Designing a minibinder against a bacterial DUF1326 protein

The target is a bacterial DUF1326 domain-containing protein, and the sequence used here may be just one domain of it. The binder is a minibinder of 67 residues.

Target sequence: MKRRIFTKGLISALAAAPVLSGVSSLVSAQGQRWSLVADLAECCSCEIPCPCNFGRPTELRCDGNRLIQIREGQFEGEDLAGISFLVTFLMGNWTRIHIDDSMSDAQFATFEKMFPVAFAGFDRLARSKERVSLNVVRTDSTITFTVPESSVEMKLIPGLGGEPIVINGLPNPAYHEYVQYESVNHRHESADATWTYSGTNGFTSVMRVSG

Starting binder sequence: DIDRTVRNFKKKLNLTDKSAEDLRERLEEMVEEVGENVIPAWFNIPGKGRLTVVLHPSGKMIYWLRK

Folding the sequences together gives this model.
Amino acid sequence: MKRRIFTKGLISALAAAPVLSGVSSLVSAQGQRWSLVADLAECCSCEIPCPCNFGRPTELRCDGNRLIQIREGQFEGEDLAGISFLVTFLMGNWTRIHIDDSMSDAQFATFEKMFPVAFAGFDRLARSKERVSLNVVRTDSTITFTVPESSVEMKLIPGLGGEPIVINGLPNPAYHEYVQYESVNHRHESADATWTYSGTNGFTSVMRVSG
Amino acid sequence: DIDRTVRNFKKKLNLTDKSAEDLRERLEEMVEEVGENVIPAWFNIPGKGRLTVVLHPSGKMIYWLRK
């Protein structure tokens, strides 16, 4: 008989150990249970630039794909560098989590501990989480990222002098060093939705968060 | 200074007097609205495309044009 341990079974060990990772490490002298810096790349359904990134949604509906590649960080002392995943979302409604299957089993185990805490909003709305092939191709002016259910190609929007458009001072810590892109071809197909966009909002940014 | 900004846009983008005045009105609205965070605005320029302006509370502006 095959016993299946659900990846969220962290709670089953929680009740038996007062030092379950969250207690002892979270109240250390520095007060940081985890911290990370991630490179984000996203396209969504919104106009350019997306009002949601400025804290001003014009509509309640925003659907998109966000690539998250952790540059550096730790979760309860475990290294987060190199963790990579893509979140398909209908904002406020559901998510589908695509985890880079090129990650080691150790990285995946760390991801499973970190994700429900550092990305709780995405985790709470998740309808699926799967290890899949995740491909990312970057040039000076384009970023393409794909998983089986989603394909995003986005291009840099140049300023009047040809320079990248870099925006700082956005209200969310996910949007440091925000660089404006536009979707060339943004597609999604799953049991939850089908969409295709071009000429809609895309961006890169640096997410800097801790807890 | 909105006057200088409009003059610079008018020259750089070769705006008509009408488009420059419409831009001035929009920038004045943005200055009144900006708080602690950056805000965006769109301005359609006949024959040139859409100008997007992002205004920082410090008065710094970032802008681009899409056809």

The site on the target consists mostly of loops and strands. One part includes E47, I48, P49 and the helix residue F54. Another runs from I157 to P171 and offers the hydrophobic side chains of I157, L160, I165, I167 and L170. The target's R56, Q180 and E182 add polar and charged groups.

The starting binder meets this site with P40 and W42 on strand 1, T52 and V54 on strand 2, and I62, Y63, W64 and R66 on strand 3. Its loop residues N37 and V38 and its helix 1 residue K12 also make contact. Each candidate is one mutation away from the parent sequence, meaning the best design so far, and is judged against it. All structures and outcomes here are computed views of the interface, not laboratory measurements.

1. P40I replaces a proline in the binder's strand 1 that rests against target residues P49 and F54. The mutation is predicted to weaken binding, and the parent sequence stands. The candidate has no reliable placement on the target, so its contacts are unknown. The compact proline ring may fit against these two cyclic side chains in a way that branched isoleucine cannot.

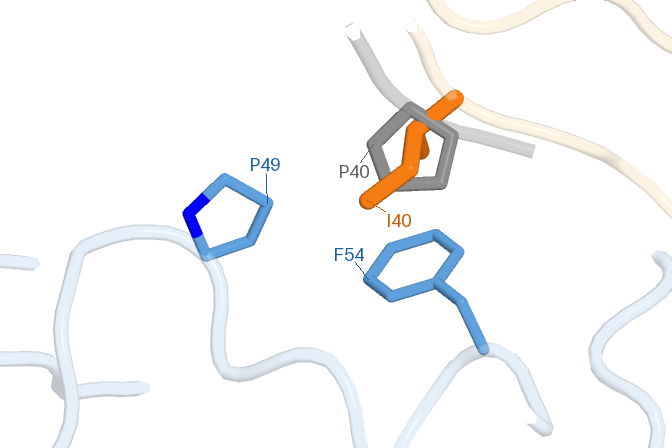
P40I beside target residues P49 and F54, with the old side chain in gray, the new one in orange and the target's residues in blue. Dashes in these pictures mark polar contacts in a single prediction; a bond that most other predictions lack is treated as absent in the text.

2. W64H puts histidine in place of the strand 3 tryptophan, which touches the target's P49, I157, I165, I167 and Q180. The prediction marks this as probably a far worse binder, so W64 stays. No dependable complex emerges. Histidine is aromatic but smaller and more polar, and it likely cannot cover the largely hydrophobic surface that the indole spans.

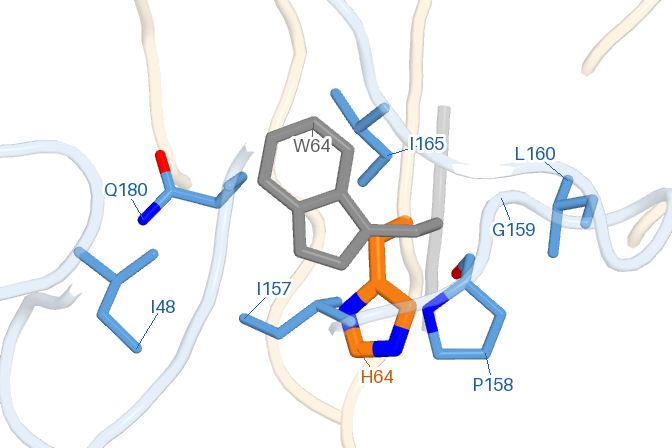
W64H among target residues including I157, L160, I165 and Q180.

3. Y63F removes the hydroxyl from a strand 3 tyrosine that lies against target L160. As far as predicted binding goes, the mutation is beneficial, and it enters the parent sequence. F63 keeps the contact with L160, while binder W42 loses its hydrogen bond to the backbone of target I48 and its packing against target P49. A less polar ring may suit the neighboring leucine, though the contacts alone do not explain the gain.

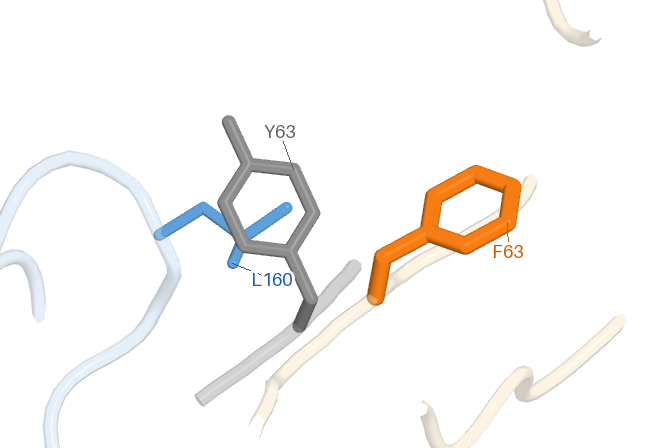
Y63F beside target residue L160.

4. R50Y changes a strand 2 arginine that only grazes the target's E47 and I48. The candidate is modelled as a worse binder than the parent sequence and is set aside. Y50 makes no lasting contact with the target. One possible cost is the loss of a positive charge near the acidic E47, since opposite charges attract even without close packing.

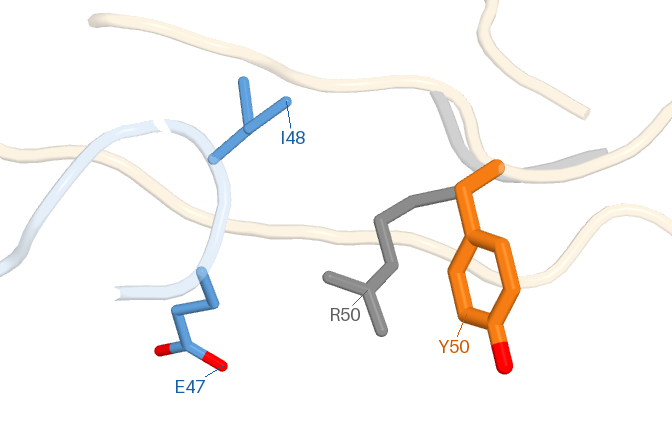
R50Y with target residues E47 and I48.

5. E36Q neutralizes a binder loop glutamate that has no consistent contact with the target. The mutation leaves predicted binding essentially unchanged and is not kept. Glutamine also stays clear of the target, which suggests that the charge here matters little.

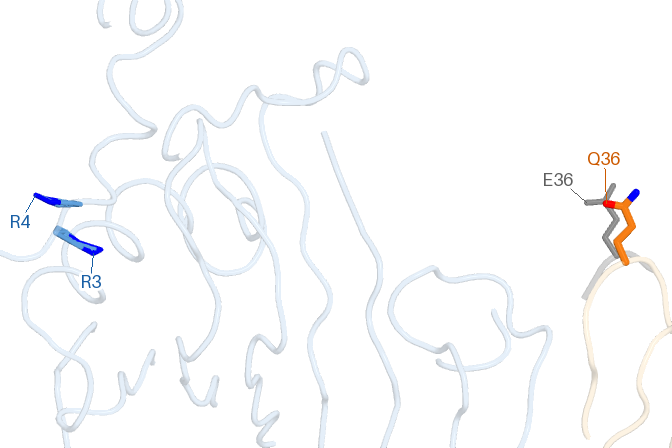
E36Q with target residues R3 and R4.

6. W64V places a small, branched side chain on strand 3, where the parent's tryptophan contacts target P49, I157, I165 and I167. The computed verdict is probably a much worse binder, and tryptophan is retained. This candidate cannot be placed on the target with confidence. Taken with W64H, it suggests that neither aromaticity nor hydrophobicity is enough without the breadth of the indole.

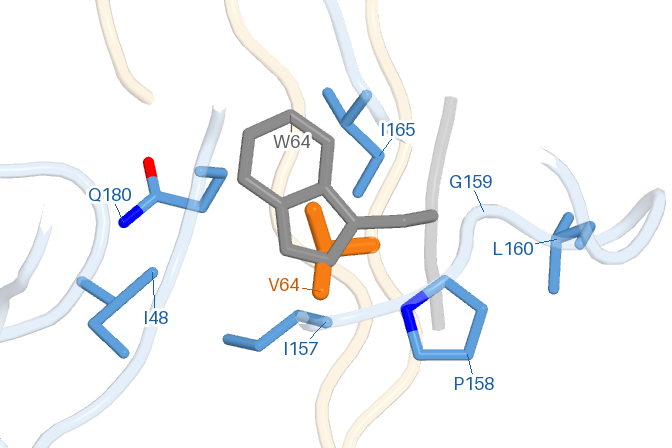
W64V among target residues including I157, L160, I165 and Q180.

7. H56F replaces a strand 2 histidine that hydrogen-bonds to the backbone of target N168. For predicted binding, the mutation is about neutral, and the parent sequence keeps H56. Phenylalanine cannot form that bond and leans on target I167 instead, while binder W64 loses its own contact with I167. The new packing may roughly repay these losses.

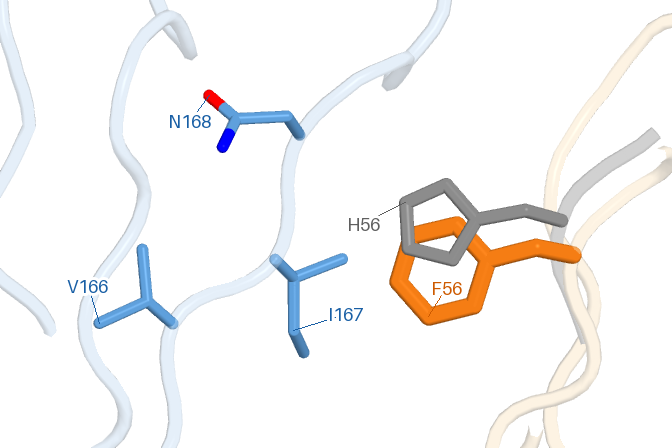
H56F beside target residues V166, I167 and N168.

8. T52F puts a large ring in place of the strand 2 threonine that sits against target P49. This variant is predicted to be a far worse binder than the parent sequence and is dropped. It has no trustworthy bound structure to inspect. Binder P40 and W64 also gather around P49, so there may be no room for a phenyl ring.

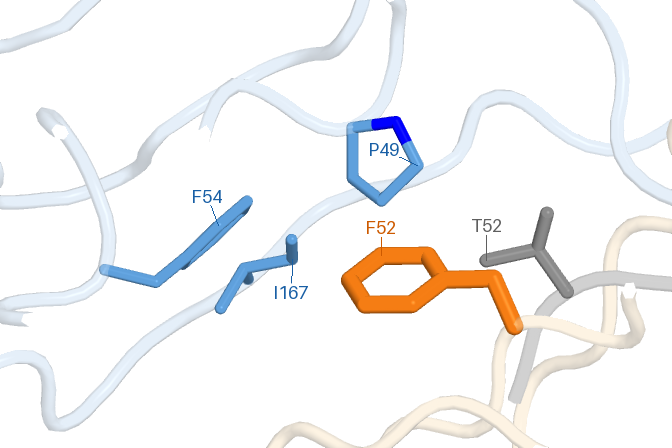
T52F with target residues P49, F54 and I167.

9. T52L exchanges the same threonine, next to target P49, for leucine. The mutation greatly weakens computed binding, so T52 stays. Again the binder finds no convincing position. Both replacements are larger than threonine, which points to crowding, although both also remove its hydroxyl and the beta-branching that favors a strand.

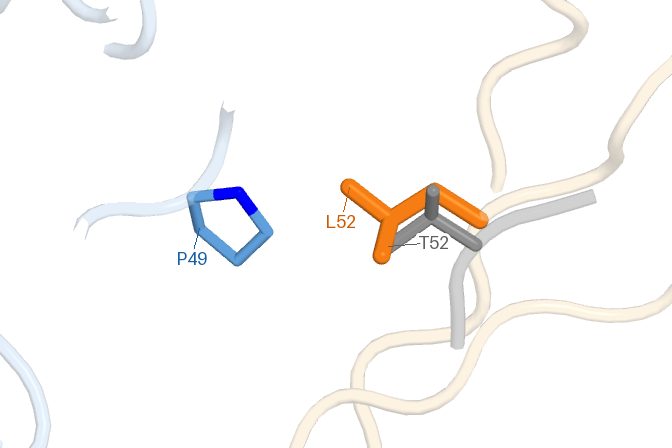
T52L beside target residue P49.

10. E36D shortens the binder's loop glutamate, which has no regular partner on the target, and preserves its charge. The prediction reads as probably a neutral change, and E36 remains. Aspartate finds no partner either. Together with E36Q, this suggests that the position tolerates conservative changes because it lies outside the working interface.

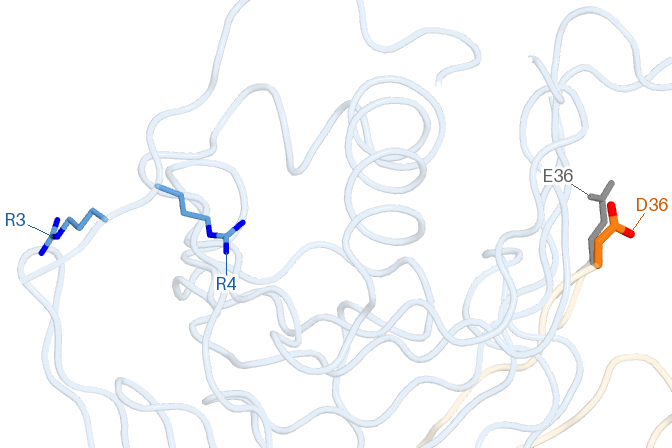
E36D with target residues R3 and R4.

11. N37M swaps a polar loop residue that touches target P171 for a longer, nonpolar one. In terms of modelled binding, the mutation is roughly neutral, and it is not carried forward. M37 still touches P171, while a salt bridge between binder E33 and target R56 disappears. The proline apparently accepts either kind of neighbor.

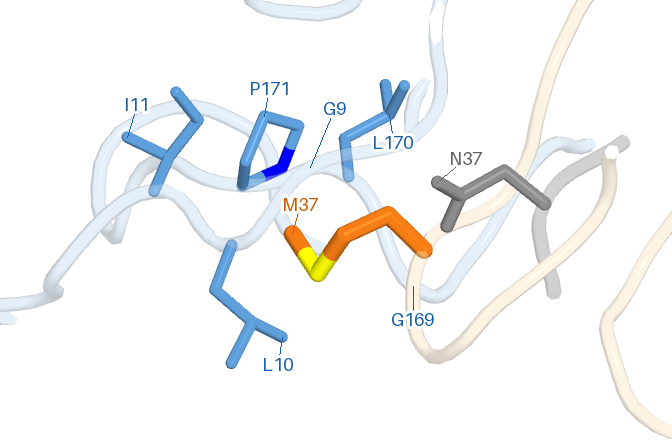
N37M with target residues including G169, L170 and P171.

12. F9L trims a helix 1 phenylalanine that presses against target L160. The variant is predicted to be a better binder than the parent sequence and takes its place, now carrying both F9L and Y63F. L9 only brushes L160, but binder K12 regains the contact with it seen in the starting design. The smaller side chain may let this target leucine settle more comfortably among its binder neighbors.

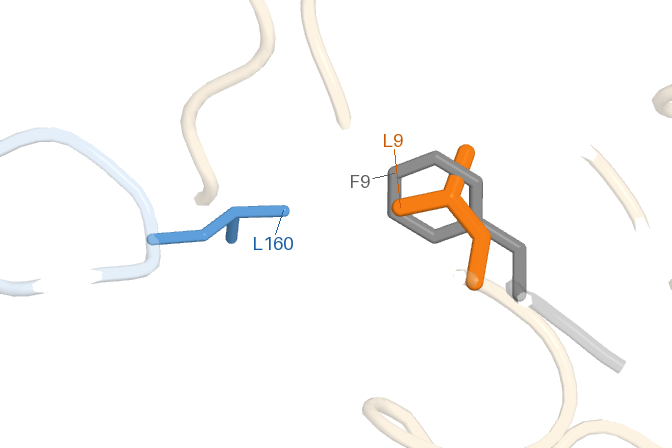
F9L beside target residue L160.

13. K12R changes the helix 1 lysine that now lies against target L160 to another positive residue. The mutation leaves expected binding about where it was, so K12 stays. R12 keeps the packing and adds a hydrogen bond to the L160 backbone, and binder R50 gains a salt bridge with target E47. Such polar pairs compete with water, which may be why they bring no clear benefit.

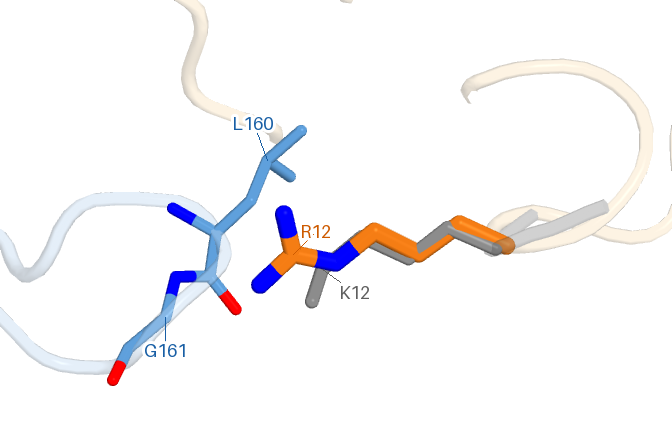
K12R with target residues L160 and G161.

14. V38Y enlarges a binder loop valine that nestles against the target's F54, G169 and L170. By prediction this is probably a worse binder, and the parent sequence stands. Y38 keeps those contacts, reaches target I167 and hydrogen-bonds to the backbone of target N168. However, binder H56 loses its own bond to N168, and binder E33 loses its salt bridge with target R56. The bulky ring may gain its contacts by disturbing the fit around it.

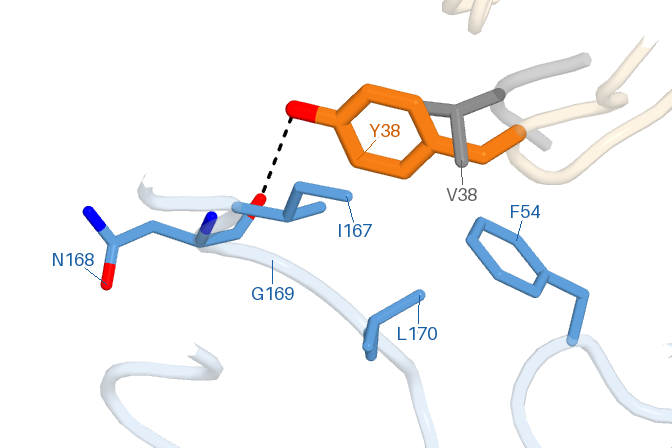
V38Y among target residues F54, I167, N168, G169 and L170.

15. R66P replaces the strand 3 arginine that forms a salt bridge with target E182. As far as computed binding goes, the mutation is severely detrimental, and R66 is kept. No reliable bound arrangement is found. Proline removes the charge and also lacks the backbone NH used in strand pairing, so either loss could be responsible.

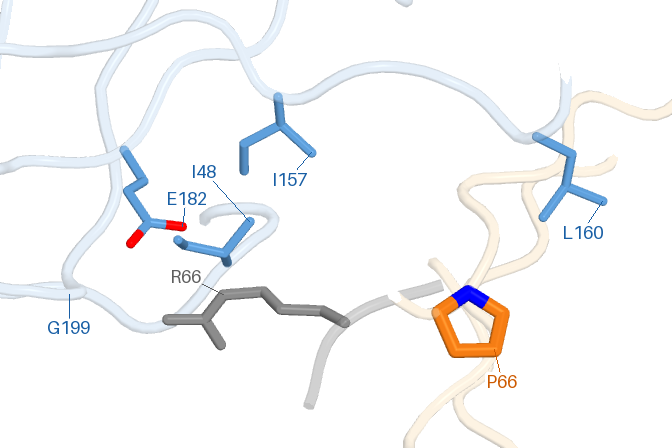
R66P laid onto the earlier design's pose, with target residues including I157, L160 and E182.

16. H56Y puts tyrosine on strand 2, where the parent's histidine touches target N168 and hydrogen-bonds to its backbone. The variant is predicted to bind about as well as the parent sequence and is not adopted. Y56 makes both of those interactions, although binder V38 loses contact with target G169 and binder I62 with target I167. Tyrosine seems an adequate substitute, as phenylalanine does.

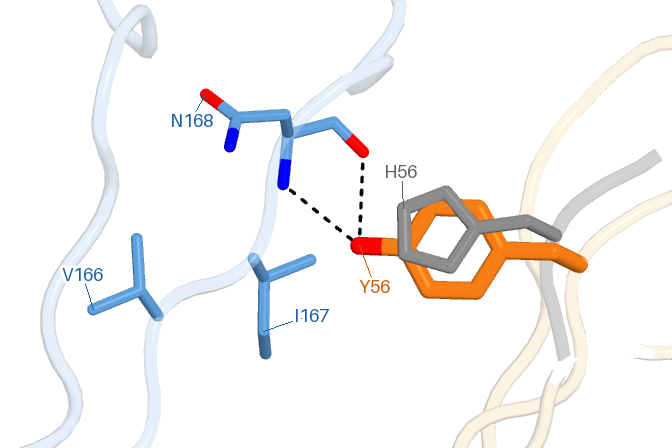
H56Y beside target residues V166, I167 and N168.

17. H56M trades the same histidine, with its packing and hydrogen bond to target N168, for a flexible chain. The mutation sharply weakens predicted binding, so H56 stays. M56 lies against target I167 and N168 without the hydrogen bond. Elsewhere, binder I62 reaches target I165 and binder F63 forms a backbone hydrogen bond with target L160, while binder E33 and W64 part from target R56 and Q180, respectively. Because H56F also gives up the bond to N168 at no clear cost, the likelier cause is the loss of a flat, rigid ring.

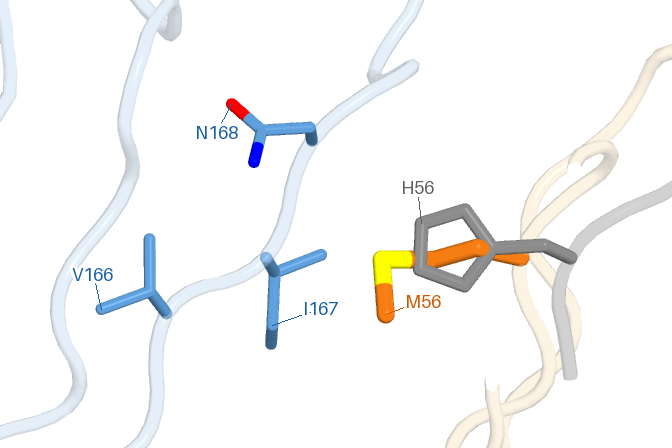
H56M beside target residues V166, I167 and N168.

18. V38P introduces proline into the binder loop where valine contacts target F54, G169 and L170. The prediction is that this is probably a better binder, and it becomes the parent sequence. P38 touches the same residues, so the contacts do not account for the gain. Proline is compact, unlike the tyrosine tried here, and its restricted backbone may hold the loop in a shape that suits the target.

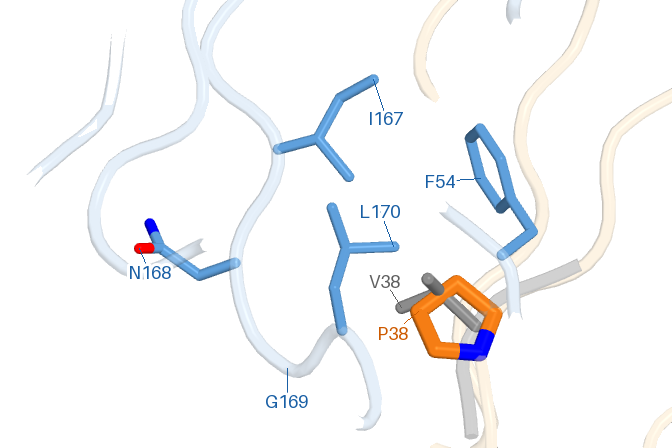
V38P among target residues F54, I167, N168, G169 and L170.

The best design of the series is candidate 18, which combines F9L, V38P and Y63F. It is predicted to bind far better than the starting sequence, and its interface is modelled with confidence.

Final binder sequence: DIDRTVRNLKKKLNLTDKSAEDLRERLEEMVEEVGENPIPAWFNIPGKGRLTVVLHPSGKMIFWLRK

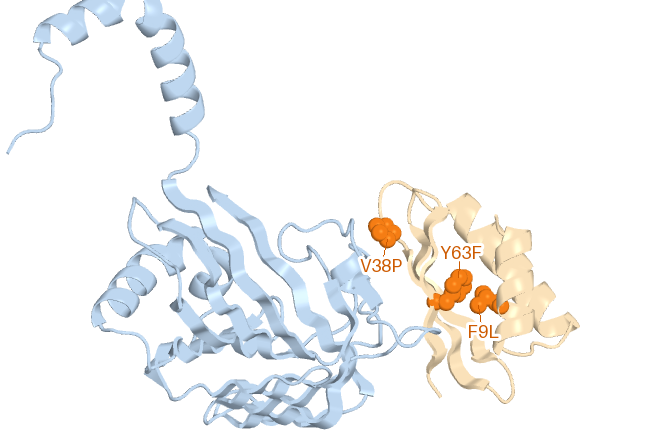
The whole final complex, with the target in pale blue, the binder in pale orange and the side chains that differ from the start as orange spheres.

Against this target, the predictions favor a closely fitted, mostly hydrophobic strand surface. The binder's P40, T52 and W64 converge on target P49, and every replacement tried for them lowers predicted binding. Position 40 does best with proline, position 52 with the small threonine, and position 64 with a tryptophan broad enough to reach target I157, I165 and Q180. Binder position 56, beside target N168, appears to need an aromatic ring, and arginine is favored at position 66, opposite target E182.

Around this core, the predictions favor proline at binder position 38, against target F54, G169 and L170. Near target L160, they favor phenylalanine at binder position 63 and leucine at position 9. Binder positions 12, 36 and 37 tolerate the changes tried. The changes to avoid are added bulk at 38 or 52, isoleucine at 40, a smaller side chain at 64, methionine at 56, tyrosine in place of R50, and proline at 66. Across the series, predicted gains come from modest changes in shape, polarity and rigidity at existing contacts, and extra hydrogen bonds or salt bridges are no guarantee of improvement.